# Side-chain changes in a nanobody designed against Immunity protein 8

A helical glutamate, with a phenylalanine immediately beside it, marks the site that this nanobody faces on Immunity protein 8 from Hyphomicrobiales. The target sequence may be one domain of that protein. All structures and effects on binding here are a model's predictions, not measurements.

Target: MPVKFEDITTAFEFANTNGDMGEFRAFVCRQTGKIYYQTDFMDAAEFNDELPDDIDDEEKFLALPDKRDLGLGKPLVLAFVREFLPDDFDDVRYFFSKRGAYPKFKSLLARRRAIDRWHAYENEATKQALRDWCTLHSIEIID

Starting nanobody: QVQLQESGGGLVQAGGSLRLSCAASGNIYDINRMGWYRQAPGKEREFVAAIFKLGGTRYADSVKGRFTISRDNAKNTVYLQMNSLKPEDTAVYYCASIDTGYWGQGTQVTVSS

The predicted pose of the binder on its target:
Amino acid sequence: MPVKFEDITTAFEFANTNGDMGEFRAFVCRQTGKIYYQTDFMDAAEFNDELPDDIDDEEKFLALPDKRDLGLGKPLVLAFVREFLPDDFDDVRYFFSKRGAYPKFKSLLARRRAIDRWHAYENEATKQALRDWCTLHSIEIID
Amino acid sequence: QVQLQESGGGLVQAGGSLRLSCAASGNIYDINRMGWYRQAPGKEREFVAAIFKLGGTRYADSVKGRFTISRDNAKNTVYLQMNSLKPEDTAVYYCASIDTGYWGQGTQVTVSS
Repeated sequence: MPVKFEDITTAFEFANTNGDMGEFRAFVCRQTGKIYYQTDFMDAAEFNDELPDDIDDEEKFLALPDKRDLGLGKPLVLAFVREFLPDDFDDVRYFFSKRGAYPKFKSLLARRRAIDRWHAYENEATKQALRDWCTLHSIEIID
Repeated sequence: QVQLQESGGGLVQAGGSLRLSCAASGNIYDINRMGWYRQAPGKEREFVAAIFKLGGTRYADSVKGRFTISRDNAKNTVYLQMNSLKPEDTAVYYCASIDTGYWGQGTQVTVSS
């Protein structure tokens, strides 16, 4: 059964909620296209679905991926900086060799008035990566 | 810090419509999911609707088909279009940045029969 792409992007956003807040997972049933949400974070409990007993069967259910497995972490940041903030590239590469890279990157974006450009870039890259992920895993999507 | 300001509440007859607005300011780039909650006198605050960063939406069963959440990213504003209002929709409506715990002050919606 085809899956609405918007349902995939929504599940991905849920599954990639900041890990400091708890565990967030989402699963696609390969056969039906139904998506299941699960979290142990109580402030988000309204999103929880009842999971099938066999949710751990990877032949039946596919977990939404970590964004870093799709190249949406450091590699995406460096690609953006190379294209739009090339004079800052070495500094940003140095940020990501140390702890606390993202706060420093966000501060740089603010100083360069590039926050909106970064978010648009990230959003489009996320959508493309998720389309590619669906193709790789034979998840048929509709818009 | 994120500041959230609701507007658009008021008194309306049953069957009528209202549109609530929630303007966000401050460190708005920390916001992913935005939502609306409501609290009637003597009741616990309950979830109404949420909108995700990439546009996905989710609704409480009690409002599905009647309420629509939307977002205008250029204005950093989230809306709740409330149609076919019922007396049981009477409550203070709060805008929230769901993942960060920031809340607005609330706006009163009163639906008369």

Numbering is sequential along each chain, without an antibody scheme. Each step changes the parent, the best design up to that point.

## 1. R33E

Binder Arg33, in CDR1, hydrogen-bonds to target Thr17. Following R33E, the nanobody is predicted to bind more tightly, and the change is kept. Glu33 only grazes target Phe47, but binder Leu54 gains packing on Thr9, and Ile98 on Phe41. Removing the long arginine may let these residues settle.

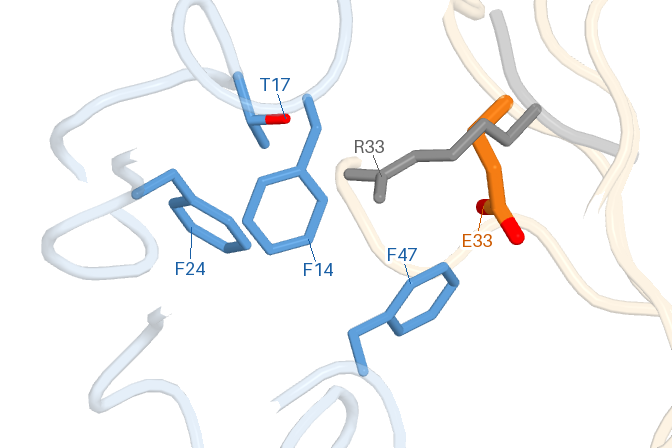
R33E near target Phe14, Thr17, Phe24 and Phe47, with the old side chain gray, the new one orange and target residues blue. In every panel, a dashed line is a polar contact in that particular model; the text follows the consensus of the predictions, so the two can differ.

## 2. G56L and R58M

In CDR2, Gly56 brushes target Glu6 and Thr10, while Arg58 packs on target Tyr37 and Phe47. With G56L and R58M, predicted affinity falls sharply, and the parent stays. No reliable pose emerges. Leucine may crowd the helix, although the pair does not separate the causes.

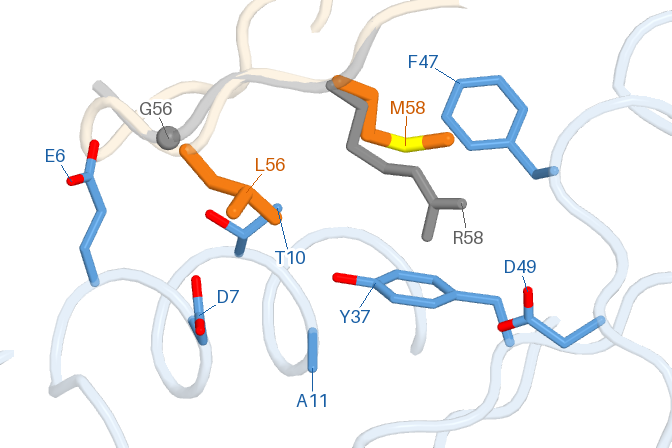
G56L and R58M laid onto the parent's pose, near target Glu6, Thr10, Tyr37 and Phe47.

## 3. R58H and I98G

Arg58 rests on target Tyr37 and Phe47, and CDR3 Ile98 on Phe41 and Asp43. The R58H, I98G variant is modelled to bind less strongly and is dropped. His58 keeps both aromatic partners, whereas Gly98 merely skims the target loop from Thr17 to Met21. Lost isoleucine packing is a plausible cost.

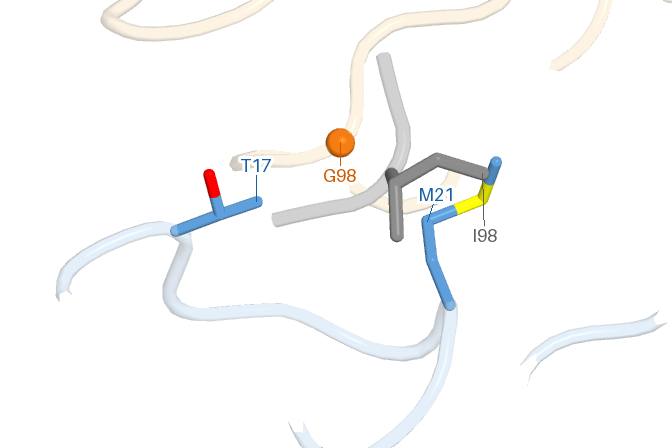
I98G near target Thr17 and Met21, with the parent laid onto the new pose.

## 4. A50F and K53R

In CDR2, Ala50 packs on target Phe47, and the Lys53 backbone hydrogen-bonds to Glu13. Following A50F and K53R, tighter binding is expected, and both are kept. Phe50 has the same partner as alanine. Arg53 retains the backbone bond and adds a salt bridge to Glu122 and a hydrogen bond to Asn123. Its broad guanidinium group may suit this polar patch, though neither change is tested alone.

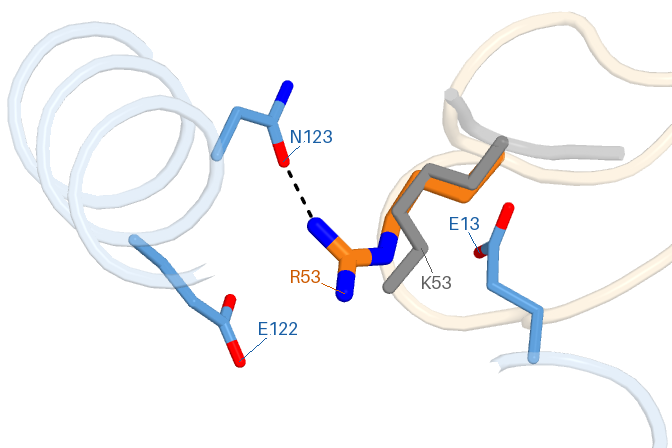
K53R with target Glu13, Glu122 and Asn123.

## 5. Y29M and G56N

CDR1 Tyr29 lightly touches target His119, and Gly56 lies by Glu6 and Thr10. With Y29M and G56N, computed affinity drops steeply, so neither is kept. Met29 packs on Lys106 and Ile115, and Asn56 hydrogen-bonds to Thr9 and Thr10. Binder Arg58 loses a bond to the target Phe47 backbone, suggesting that the new contacts disturb CDR2.

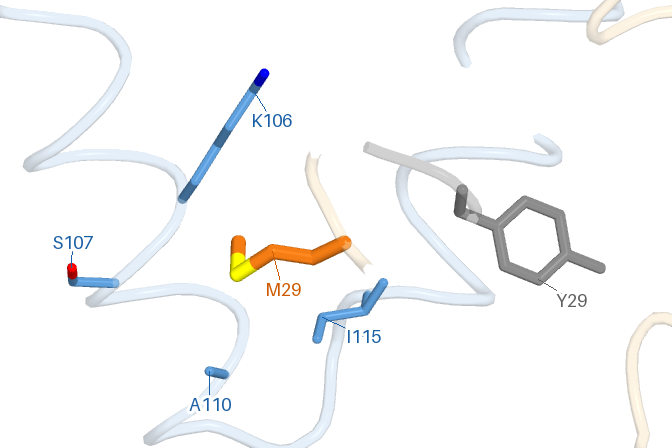
Y29M near target Lys106 and Ile115, with the parent laid onto the new pose.

## 6. R53K and L54F

Arg53 engages target Glu13, Glu122 and Asn123, while Leu54 packs on Thr9, Glu13 and Asn123. The R53K, L54F variant is predicted to bind far less strongly and is discarded. Lys53 keeps the Glu122 salt bridge but loses the Asn123 bond, and Phe54 trades Thr9 for Glu122. Either the lost bond or the bulkier ring could be responsible.

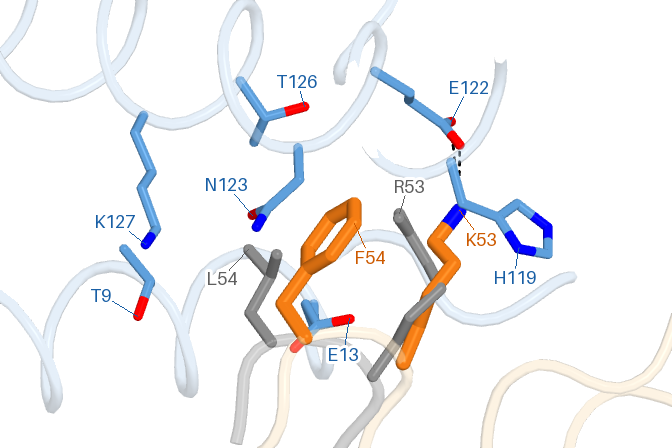
R53K and L54F among target Thr9, Glu13, Glu122 and Asn123.

## 7. Y29S, G56Y and T57Y

All three parent residues make only glancing contacts: Tyr29 with target His119, Gly56 with Glu6 and Thr10, and Thr57 with Thr10. Following Y29S, G56Y and T57Y, much weaker binding is expected, and the parent stands. The model cannot place the variant with confidence, perhaps because adjacent tyrosines overfill the space beside the helix.

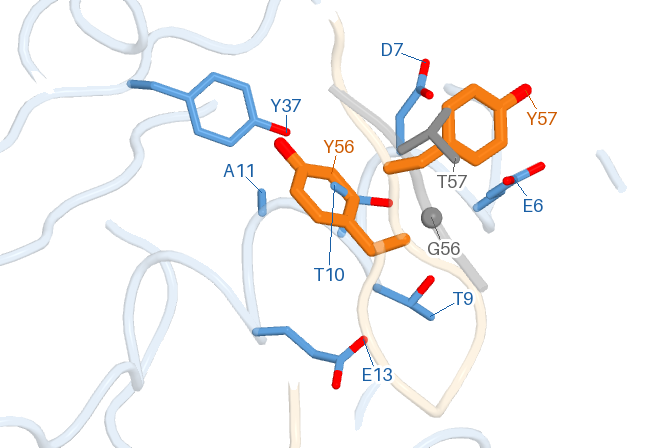
G56Y and T57Y laid onto the parent's pose, near target Glu6, Thr9 and Thr10.

## 8. G56L

Gly56 again starts in light contact with target Glu6 and Thr10. With G56L alone, predicted affinity falls sharply, and the change is dropped. No dependable pose is found, so this change suffices to reproduce the outcome of step 2. The position may lack room, or need glycine's backbone flexibility.

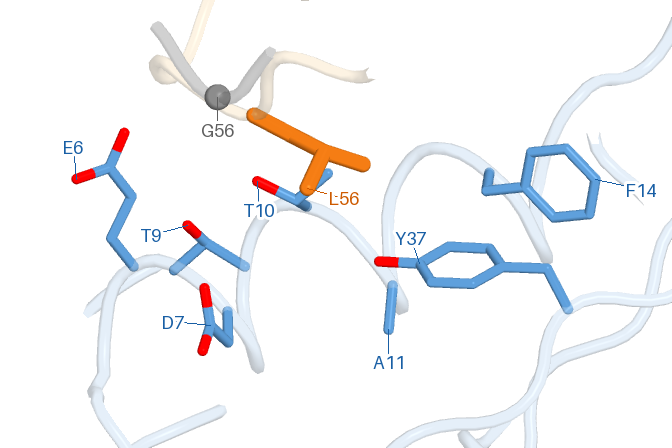
G56L laid onto the parent's pose, near target Glu6, Asp7 and Thr10.

## 9. E33I and T100L

Glu33 now grazes target Thr17, and CDR3 Thr100 has no consistent partner. The E33I, T100L variant is computed to bind more strongly and becomes the parent. Ile33 packs on target Phe47, and Leu100 brushes Met21. Binder Tyr29 gains hydrogen bonds to Glu122 and Asn123, and Asn32 gains one to the Glu13 backbone. Isoleucine probably suits the aromatic surface better than a carboxylate, though leucine may contribute.

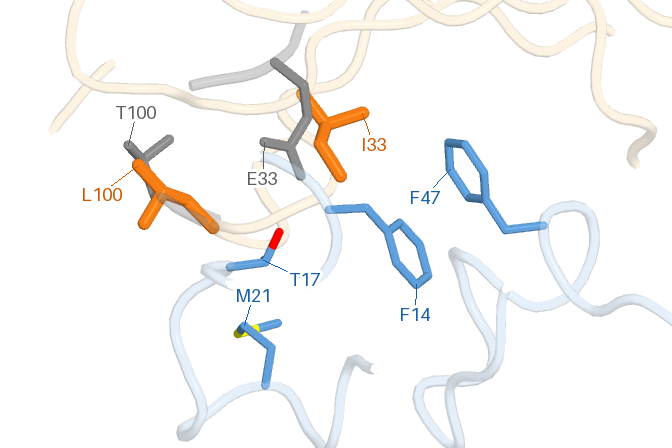
E33I and T100L near target Phe14, Thr17, Met21 and Phe47.

## 10. Y29N, R53I and G55F

Tyr29 contacts target His119, Glu122 and Asn123, Arg53 forms salt bridges with Glu13 and Glu122, and CDR2 Gly55 skims Glu6. Following Y29N, R53I and G55F, binding is predicted to be far weaker, and none is kept. The pose shifts: Asn29 moves to Pro103 and Lys106, and Phe55 packs between the helices bearing Glu13 and Asn123. That packing apparently cannot offset losing both Arg53 salt bridges and the one from binder Asp30 to Lys106.

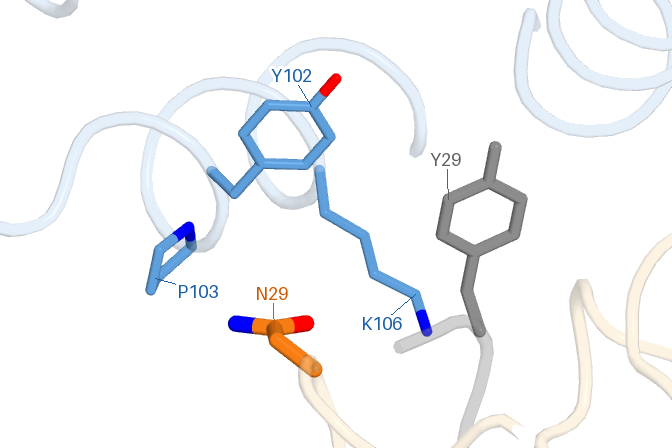
Y29N near target Tyr102, Pro103 and Lys106, with the parent laid onto the new pose.

## 11. Y29F, F50A and G101A

Tyr29 packs on target His119 and hydrogen-bonds to Glu122 and Asn123. Phe50 rests on target Phe47, and CDR3 Gly101 grazes Met21. With Y29F, F50A and G101A, modelled affinity rises, and all are carried forward. Phe29 packs on His119 and Asn123, Ala50 has little contact and Ala101 no steady partner. Binder Ile33 moves onto Phe14, and framework Phe47 meets target Phe47. The hydroxyl at 29 and the ring at 50 seem dispensable, but the gain cannot be assigned to one change.

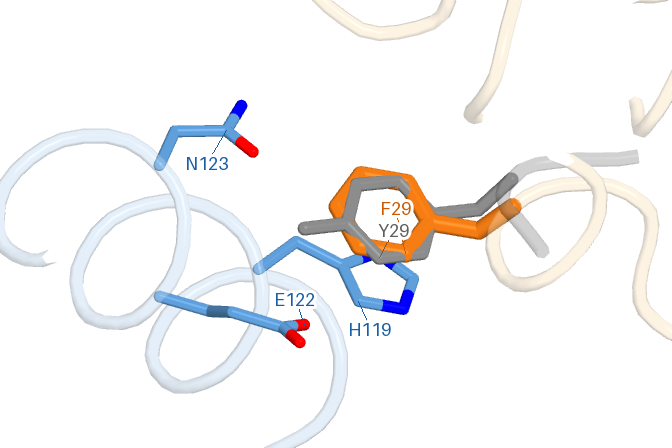
Y29F with target His119, Glu122 and Asn123.

## 12. G56H

Gly56 remains just within reach of target Glu6 and Thr10. The G56H variant is expected to bind far less strongly and is set aside. His56 packs on both and hydrogen-bonds to Thr10, but binder Leu54 loses Thr9 and Phe29 loses Asn123. A side chain here seems to displace more useful contacts.

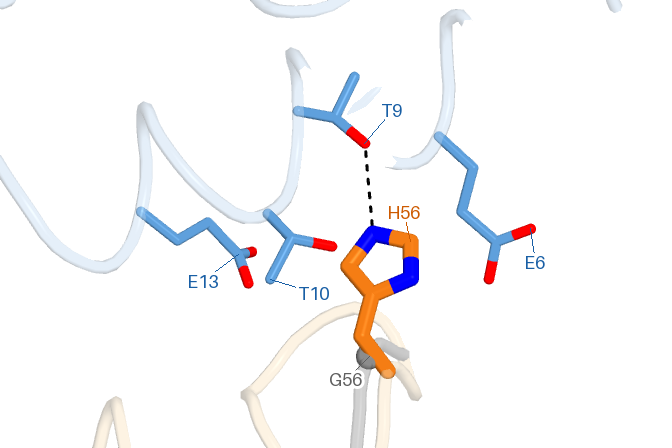
G56H near target Glu6, Thr9, Thr10 and Glu13.

## 13. G56N and L100F

Gly56 borders target Glu6 and Thr10, and Leu100 now packs on Phe41 and Asp43. Following G56N and L100F, weaker binding is predicted, and the parent is retained. Phe100 keeps the same partners. Asn56 hydrogen-bonds to Thr10 and the Glu6 backbone, while binder Arg53 loses its Glu13 salt bridge. Strain in CDR2 is again plausible, though not isolated.

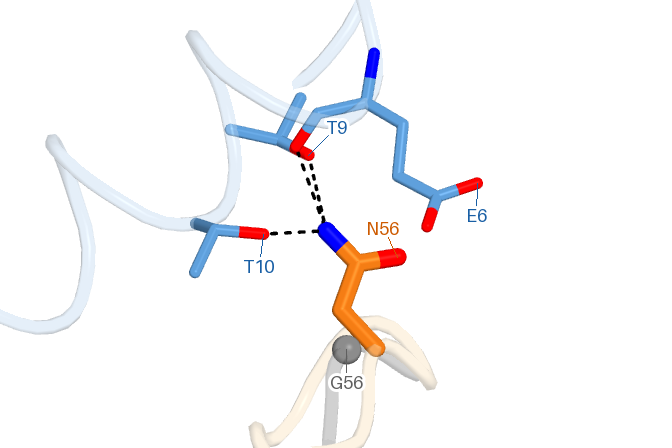
G56N near target Glu6, Thr9 and Thr10.

## 14. I33M

Ile33 packs on target Phe14. With I33M, computed affinity falls, so isoleucine stays. Met33 contacts target Phe47 instead, and binder Asp99 loses its packing on Thr17 and Phe24. A compact, branched side chain may fit better here than a long, flexible one.

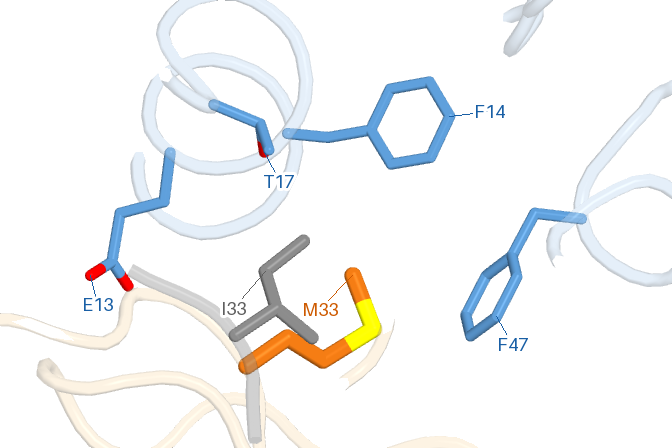
I33M among target Glu13, Phe14, Thr17 and Phe47.

## 15. N32Y, I33T and A50G

CDR1 Asn32 hydrogen-bonds to the backbone of target Glu13 and Asn16, Ile33 rests on Phe14, and Ala50 grazes target Phe47. The N32Y, I33T, A50G variant is predicted to bind far less strongly and is not kept. The pose shifts, Tyr32 turns to Glu122, and neither Thr33 nor Gly50 holds a partner. Losing the polar and hydrophobic anchors together probably unseats CDR1.

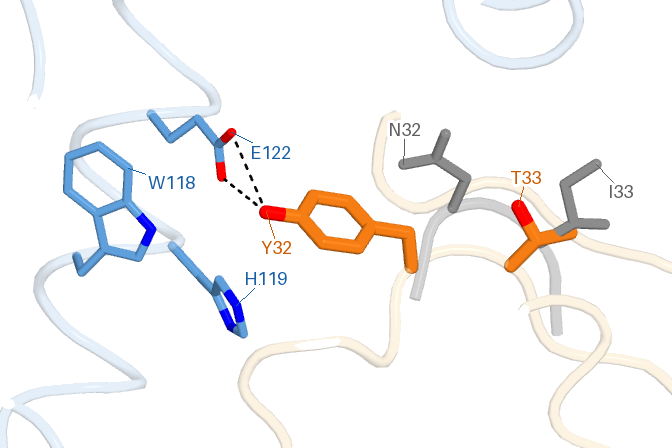
N32Y and I33T with target Trp118, His119 and Glu122, the parent laid onto the new pose.

## The final design and the target's preferences

The best design comes from step 11 and differs from the start by Y29F, R33I, K53R, T100L and G101A. It is predicted to bind far better, with a confidently modelled interface.

Final nanobody: QVQLQESGGGLVQAGGSLRLSCAASGNIFDINIMGWYRQAPGKEREFVAAIFRLGGTRYADSVKGRFTISRDNAKNTVYLQMNSLKPEDTAVYYCASIDLAYWGQGTQVTVSS

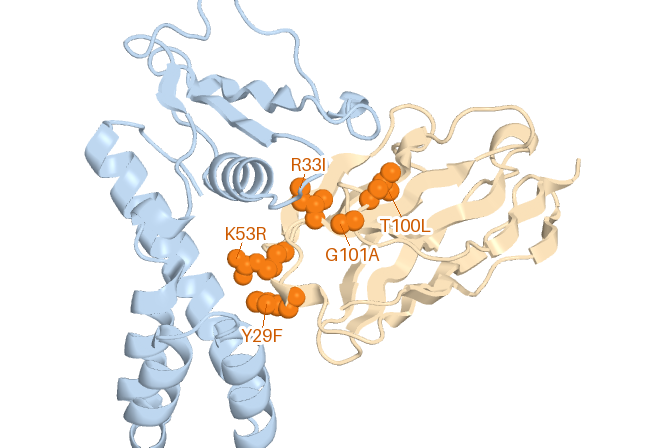
The final complex, with the target pale blue, the binder pale orange and side chains that differ from the start as orange spheres.

The predictions favor a binder built around target Glu13. Asn32 bonds to its backbone, the backbones of Arg53 and Leu54 also bond to it, and the Arg53 side chain bridges Glu13 and Glu122. Binder Asp30 and Arg45 add outlying salt bridges to Lys106 and Asp43, though neither was varied.

The surrounding surface favors hydrophobic packing: an aromatic ring at 29 against target His119, isoleucine at 33 against Phe14, and leucines at 54 against Thr9 and at 100 against Phe41. Binder Phe47, Phe52, Arg58 and Ile98 cover target Phe47.

Above all, the predictions favor glycine at 56, since every variant replacing it fares worse, even when it adds hydrogen bonds. They also argue against methionine at 33 and, less conclusively because the changes came in groups, against giving up Asn32, Arg53 or Ile98, or placing bulky rings at 54 and 55.